# Mutating an antibody against a copper tolerance protein

The target is a copper tolerance protein from Castellaniella, or possibly one domain of it: MPAHAPAHTPAHAQEHAQPERVIEIAMDDAMRFHPDRIPVRPGETVRLRLHNAGRLSHEFVLGKLDEILAHAQEMRAHPGMPAHHEANALTLEPGRSGELVWTFGQPGTLDFACTIPGHYEAGMRGQFLIE

The starting antibody Fv, with its heavy (HC) and light (LC) chains each numbered sequentially: VH: EVQLQESGPSLVKPSQTLSLTCSVTGDSMSIFLLSWIRKFPGNKLEYMGYITTDGRKQYHPSLKSRISITRDTSKNQYYLQLNSVTTEDTATYYCASLGLDVWGAGTTVTVSS VL: DIVLTQSPATLSVTPGDSVSLSCRASQSVYFFLHWYQQKSHESPRLLIKYADILESGIPSRFSGSGSGTDFTLSINSVETEDFGMYFCQQSLPLPFTFGGGTKLEIK

All structures and binding effects here are computed, and none has been tested by experiment.

## Contacts around target Arg32, Leu69 and Glu121

What happens when the starting design takes HC Leu34Trp, HC Asp54Ser and LC Tyr30His?

Prediction: The effect is strongly negative, with no reliable bound structure. Originally, HC Asp54 in CDR-H2 forms a salt bridge with target Arg32, LC Tyr30 in CDR-L1 rests against target Leu69, and HC Leu34 has no stable target contact. Serine cannot keep that salt bridge and histidine is less hydrophobic than tyrosine, but neither can be singled out. The starting design remains the current lead.

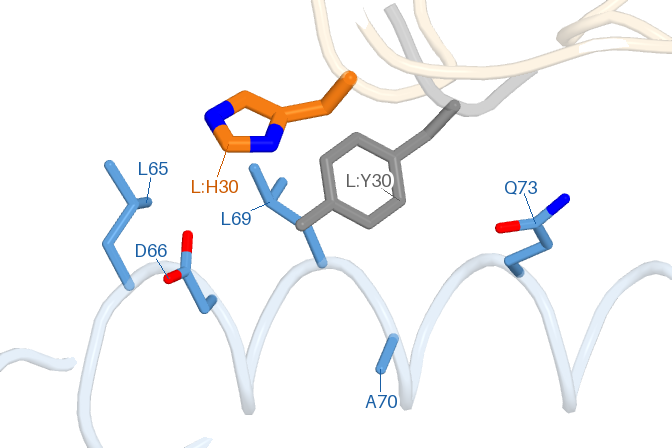
LC Tyr30His near target Leu65, Leu69 and Gln73, with the old side chain gray, the new one orange and target residues blue. The close-ups each come from a single predicted structure, whose polar contacts are dashed; some don't hold up in repeat predictions, and the text doesn't count them.

How does the current lead respond to HC Tyr50Phe, LC Tyr30Thr and LC Ser91Asp?

Prediction: This design is expected to bind far worse, and its placement is uncertain. LC Ser91 in CDR-L3 hydrogen bonds to target Glu121, so aspartate could bring two negative charges together. Threonine also offers target Leu69 less surface, while HC Tyr50 only grazes target Glu121 and Ala122 to begin with. Any of the three could contribute, and none is kept.

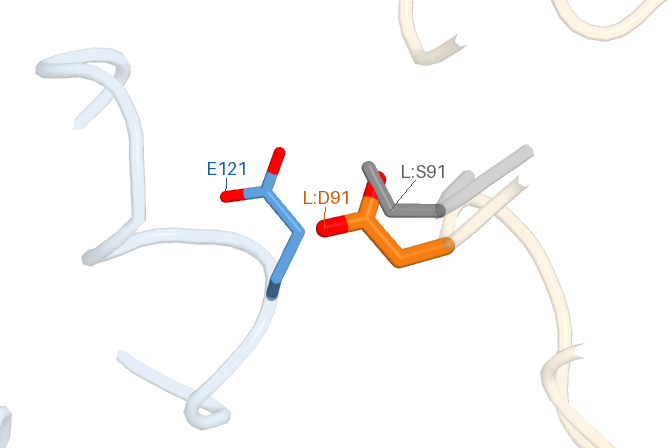
LC Ser91Asp beside target Glu121.

What about HC Thr52Val, HC Gly99Asp and LC Ser91Met?

Prediction: Computed affinity increases. HC Val52 meets target Ala30, where threonine had no lasting contact, a sensible pairing of small nonpolar groups. LC Met91 gives up the hydrogen bond to target Glu121 but still lies against it. Position 99 in CDR-H3 makes no consistent target contact before or after.

Nearby, HC Tyr50 gains a hydrogen bond to the target Ala122 backbone, HC Phe32 reaches target Gly118, and HC Thr53 reaches target Asp29. HC Leu33 and HC Leu98 lose contacts, and LC Tyr50 loses a backbone hydrogen bond to target Arg76. The credit cannot be divided, and all three mutations carry forward in the new current lead.

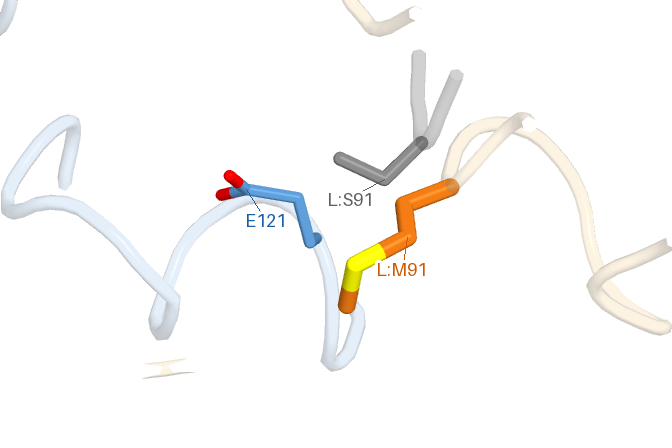
LC Ser91Met beside target Glu121.

Where do HC Phe32Val, HC Arg56Tyr and LC Met91His take the design?

Prediction: The combination is severely damaging, and no convincing complex emerges. HC Phe32 in CDR-H1 covers target Met31, Leu56, Gly118 and His119, a span valine is unlikely to match. HC Arg56 hydrogen bonds to the backbone of target Ala30 and Ala122, which may outweigh sitting near the positive target Arg32. With the LC Met91 contact to target Glu121 also altered, the cause stays unresolved.

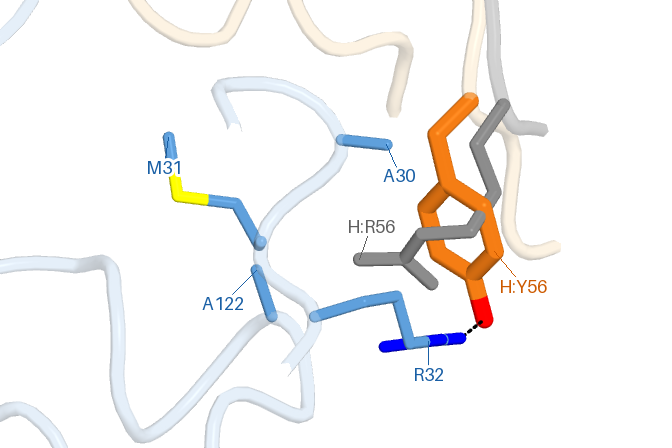
HC Arg56Tyr among target Ala30, Met31, Arg32 and Ala122.

## CDR-H2 and the light chain loops

What follows from HC Asp54Asn, LC Phe31Met and LC Phe96Pro?

Prediction: Modelled affinity decreases sharply. LC Phe31 lies along a target helix, touching Leu69, Ala72, Gln73 and Arg76, whereas methionine keeps only Ala72 and Gln73. Proline loses the faint touch of LC Phe96 on target Glu121. HC Asn54 removes a negative charge near target Asp28, but also loses the contact with target Asp29 and a hydrogen bond to the target Ala30 backbone. The HC Tyr50 hydrogen bond disappears too, and new contacts elsewhere apparently do not compensate. The current lead stands.

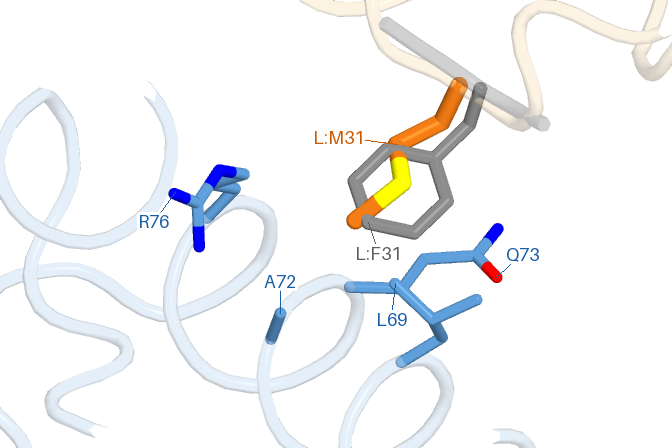
LC Phe31Met alongside target Leu69, Ala72, Gln73 and Arg76.

What does LC Tyr50Pro do on its own?

Prediction: The design binds far worse in the model, which cannot place it reliably. This CDR-L2 tyrosine leans against target Arg76 and Glu121 and hydrogen bonds to the latter. Proline has neither the reach nor the hydroxyl, and may also constrain the loop.

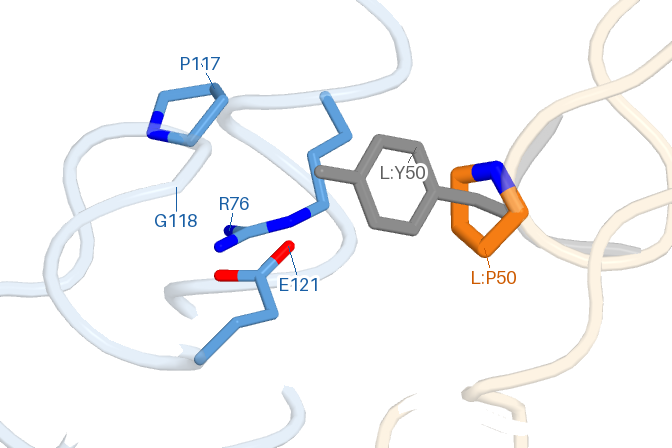
LC Tyr50Pro laid onto the earlier design's pose, near target Arg76, Pro117, Gly118 and Glu121.

How does HC Val52Leu fare?

Prediction: Its effect is strongly negative. Leucine touches target Ala30 just as valine does, but its neighbors suffer: HC Tyr50 loses its hydrogen bond to the target Ala122 backbone, and HC Thr53 and HC Asp54 lose touch with target Asp29. The longer side chain probably disturbs how CDR-H2 sits, so valine stays.

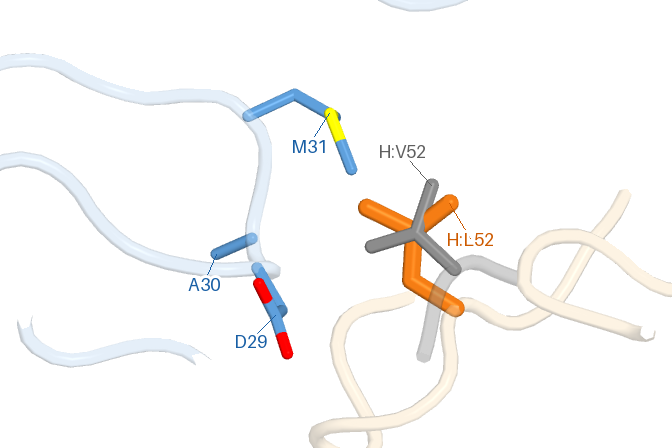
HC Val52Leu next to target Asp29, Ala30 and Met31.

What is the effect of LC Phe32Gly?

Prediction: Expected affinity decreases steeply, leaving no trustworthy binding mode. This CDR-L1 ring links target Leu69 on one helix with Tyr120 and Glu121 on another. Glycine removes the whole side chain, presumably leaving a gap and a looser loop.

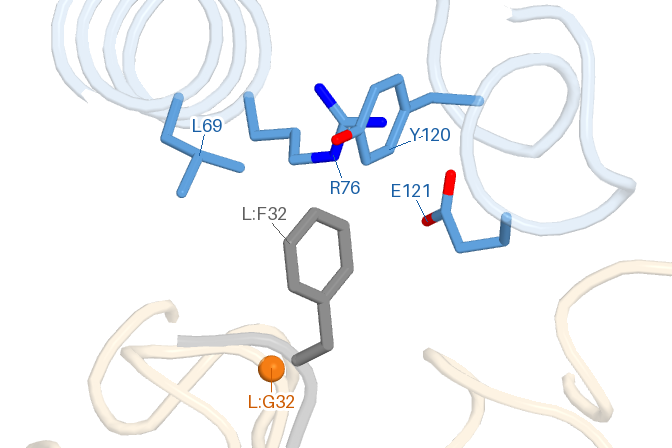
LC Phe32Gly laid onto the earlier design's pose, near target Leu69, Arg76, Tyr120 and Glu121.

And LC Tyr30Leu?

Prediction: The mutation is highly damaging, and the bound arrangement becomes uncertain. Leucine might seem a natural partner for target Leu69, which the tyrosine touches, but hydrophobicity alone appears insufficient. Tyrosine's long, flat shape may matter, which would also fit the earlier designs containing histidine or threonine here.

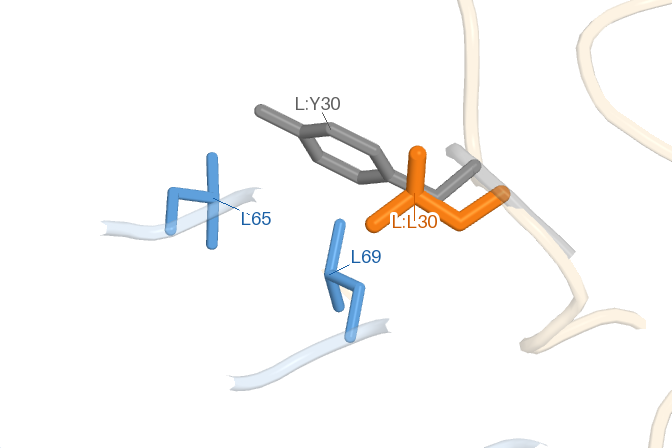
LC Tyr30Leu near target Leu65 and Leu69.

## The surface around target Arg76

What does LC Tyr50Gly bring?

Prediction: Binding is expected to be far worse, with no dependable complex. Glycine can neither cover target Arg76 nor hydrogen bond to the target Glu121 side chain. Since flexible glycine and rigid proline both fare badly, the missing tyrosine is a likelier explanation than backbone stiffness.

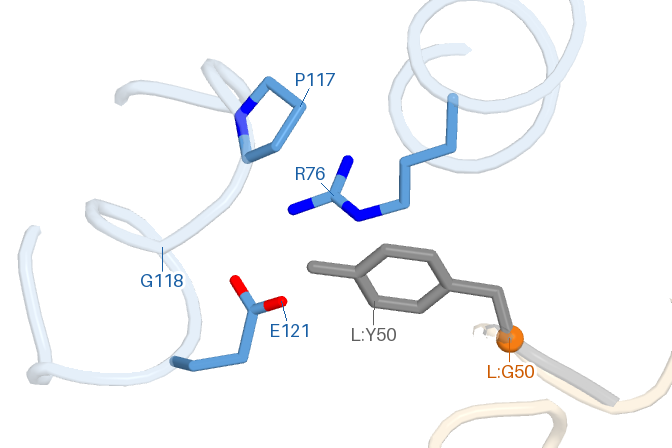
LC Tyr50Gly laid onto the earlier design's pose, near target Arg76, Pro117, Gly118 and Glu121.

How does the design take LC Phe31Leu?

Prediction: The effect is large and negative, and the model finds no clear docking position. Phenylalanine stretches along the target helix from Leu69 to Arg76. Leucine is nonpolar but shorter and not flat, so it probably covers less, consistent with the reduced footprint of methionine earlier.

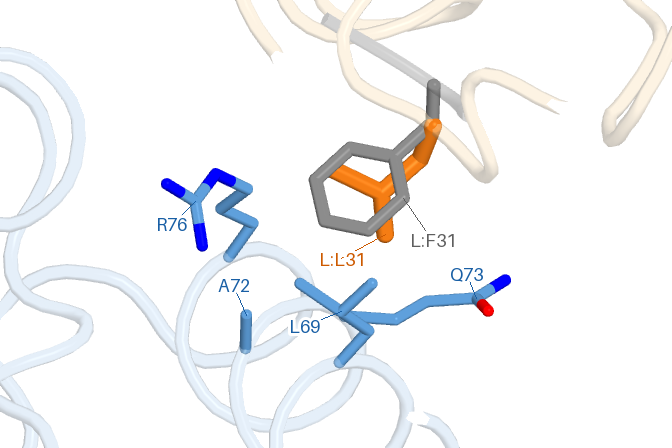
LC Phe31Leu alongside target Leu69, Ala72, Gln73 and Arg76.

What changes with LC Tyr50Phe?

Prediction: Computed affinity decreases greatly, and the complex is again poorly defined. Phenylalanine keeps the ring that lies against target Arg76 and removes only the hydroxyl. That points to the hydrogen bond with target Glu121 as an important part of this tyrosine's role.

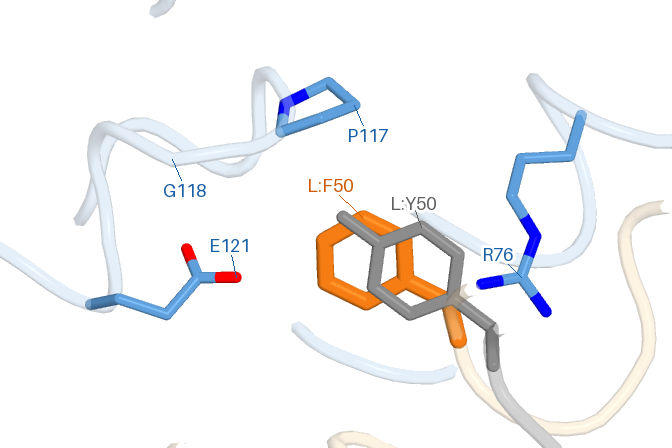
LC Tyr50Phe near target Arg76, Pro117, Gly118 and Glu121.

What comes of combining HC Leu33Arg, LC Tyr30His and LC Ile53Pro?

Prediction: This design is modelled to bind far worse, without a credible bound structure. HC Leu33 only brushes target Ala122, LC Tyr30 meets target Leu69, and LC Ile53 in CDR-L2 rests against target Arg76. A bulky new charge, a smaller ring and a backbone constraint are all plausible costs, but they cannot be separated.

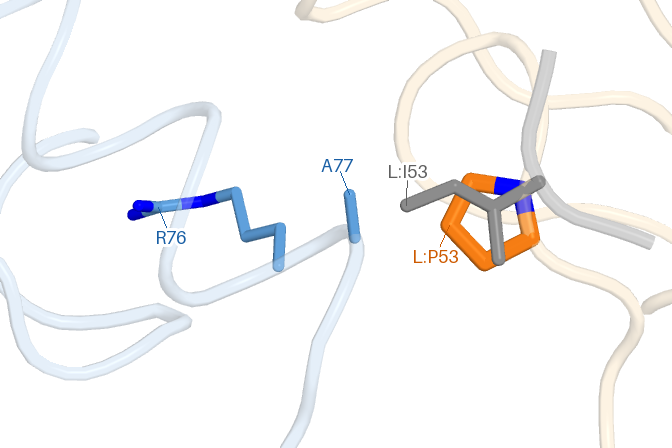
LC Ile53Pro near target Arg76 and Ala77.

What about LC Ile53Asp alone?

Prediction: It is severely damaging, and the antibody's placement is unreliable. An acid beside target Arg76 looks attractive on paper, but much of an arginine side chain is hydrocarbon. Isoleucine probably supplies a nonpolar surface that the short, charged aspartate cannot replace.

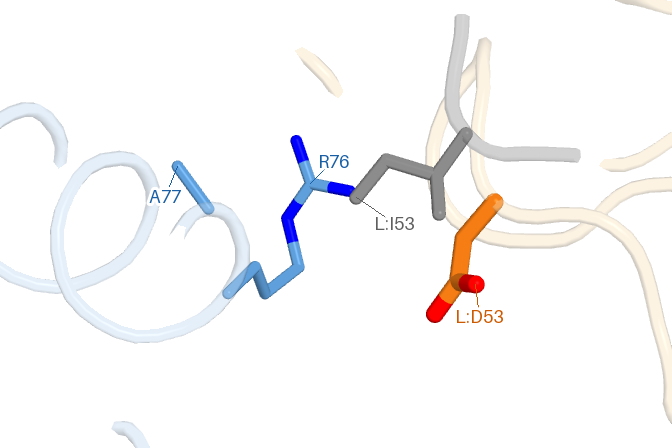
LC Ile53Asp near target Arg76 and Ala77.

## Around target Glu121 and Asp28

How does LC Phe96Ile turn out?

Prediction: Expected affinity decreases markedly, and no well-defined complex is found. This CDR-L3 phenylalanine makes only slight contact with target Glu121, so its contacts do not explain the size of the loss. It may support neighboring loops instead.

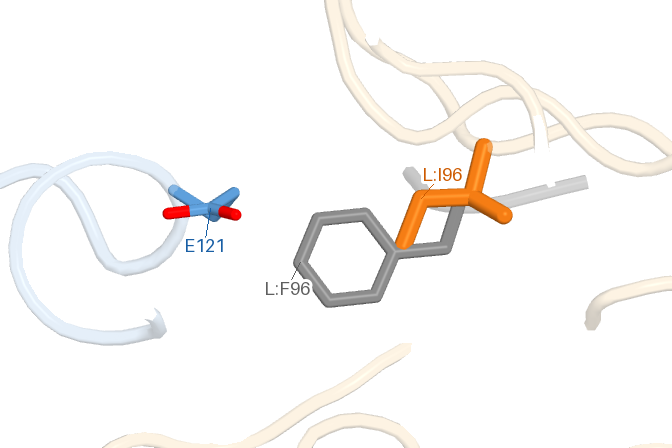
LC Phe96Ile near target Glu121.

What happens with LC Tyr50Asp?

Prediction: The effect is strongly negative. Aspartate forms a salt bridge with target Arg76, but it replaces the hydrogen bond to target Glu121 with a nearby like charge. HC Phe32, HC Thr53 and HC Asp54 lose interactions too. As with proline, glycine and phenylalanine, the likely problem is that nothing offers target Glu121 a hydroxyl.

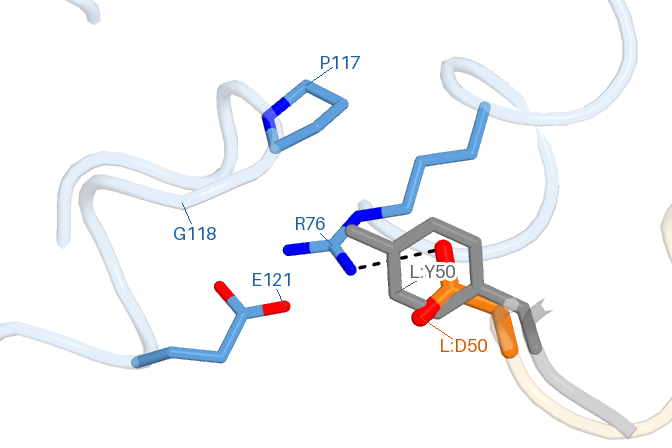
LC Tyr50Asp near target Arg76, Pro117, Gly118 and Glu121.

What does HC Asp54Ser do by itself?

Prediction: It is advantageous, and this design becomes the current lead. In the previous lead, HC Asp54 no longer pairs with target Arg32 and sits near the negative target Asp28. Serine removes that charge and still touches target Ala30, though it gives up the backbone hydrogen bond there and the contact with target Asp29. LC Phe96 also settles more fully against target Glu121.

Relief of repulsion is a plausible reason. The earlier designs with serine or asparagine here carried other mutations that could have masked a benefit, and the one with serine also had a different set of contacts to lose.

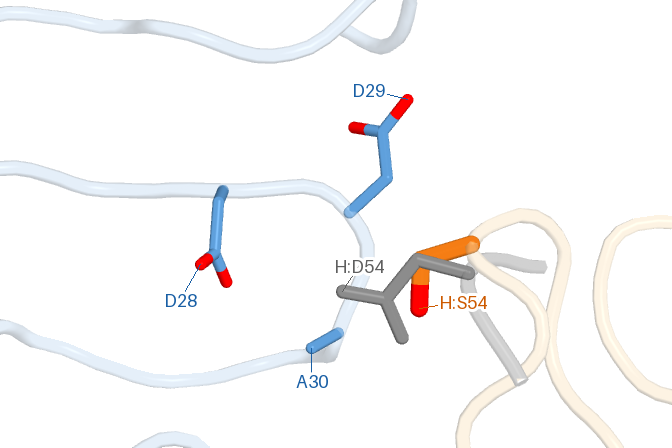
HC Asp54Ser near target Asp28, Asp29 and Ala30.

## What this target wants from a binder

The best design overall carries HC Thr52Val, HC Asp54Ser, HC Gly99Asp and LC Ser91Met. It is predicted to bind far better than the start, with moderate confidence in the modelled interface.

Its sequence is: VH: EVQLQESGPSLVKPSQTLSLTCSVTGDSMSIFLLSWIRKFPGNKLEYMGYIVTSGRKQYHPSLKSRISITRDTSKNQYYLQLNSVTTEDTATYYCASLDLDVWGAGTTVTVSS VL: DIVLTQSPATLSVTPGDSVSLSCRASQSVYFFLHWYQQKSHESPRLLIKYADILESGIPSRFSGSGSGTDFTLSINSVETEDFGMYFCQQMLPLPFTFGGGTKLEIK

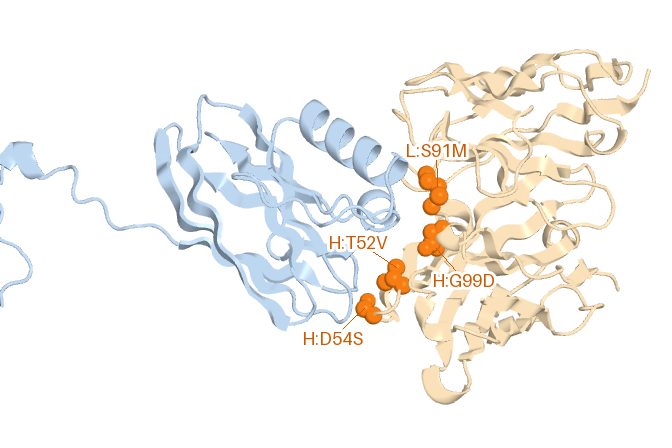
The whole final complex, with the target pale blue, the binder pale orange and side chains that differ from the start as orange spheres.

The predictions favor aromatic side chains against the target's helices: LC Tyr30, Phe31 and Phe32 around target Leu69, and LC Tyr50 between target Arg76 and Glu121, with its hydroxyl intact. They also favor nonpolar LC Ile53 against target Arg76 and an aromatic LC Phe96 by target Glu121. LC Met91 fits there too, although its own contribution is not isolated.

On the heavy chain, the models prefer compact, uncharged residues near target Ala30, with valine over leucine at 52 and serine over aspartate at 54. HC Phe32 adds broad nonpolar contact, while HC Tyr50 and HC Arg56 hydrogen bond to the target backbone, though these three are only ever mutated alongside others.

The predictions argue against shrinking the light chain's aromatic residues, placing acids near target Glu121 or Asp28, and trading a fitted nonpolar contact at target Arg76 for a hoped-for salt bridge.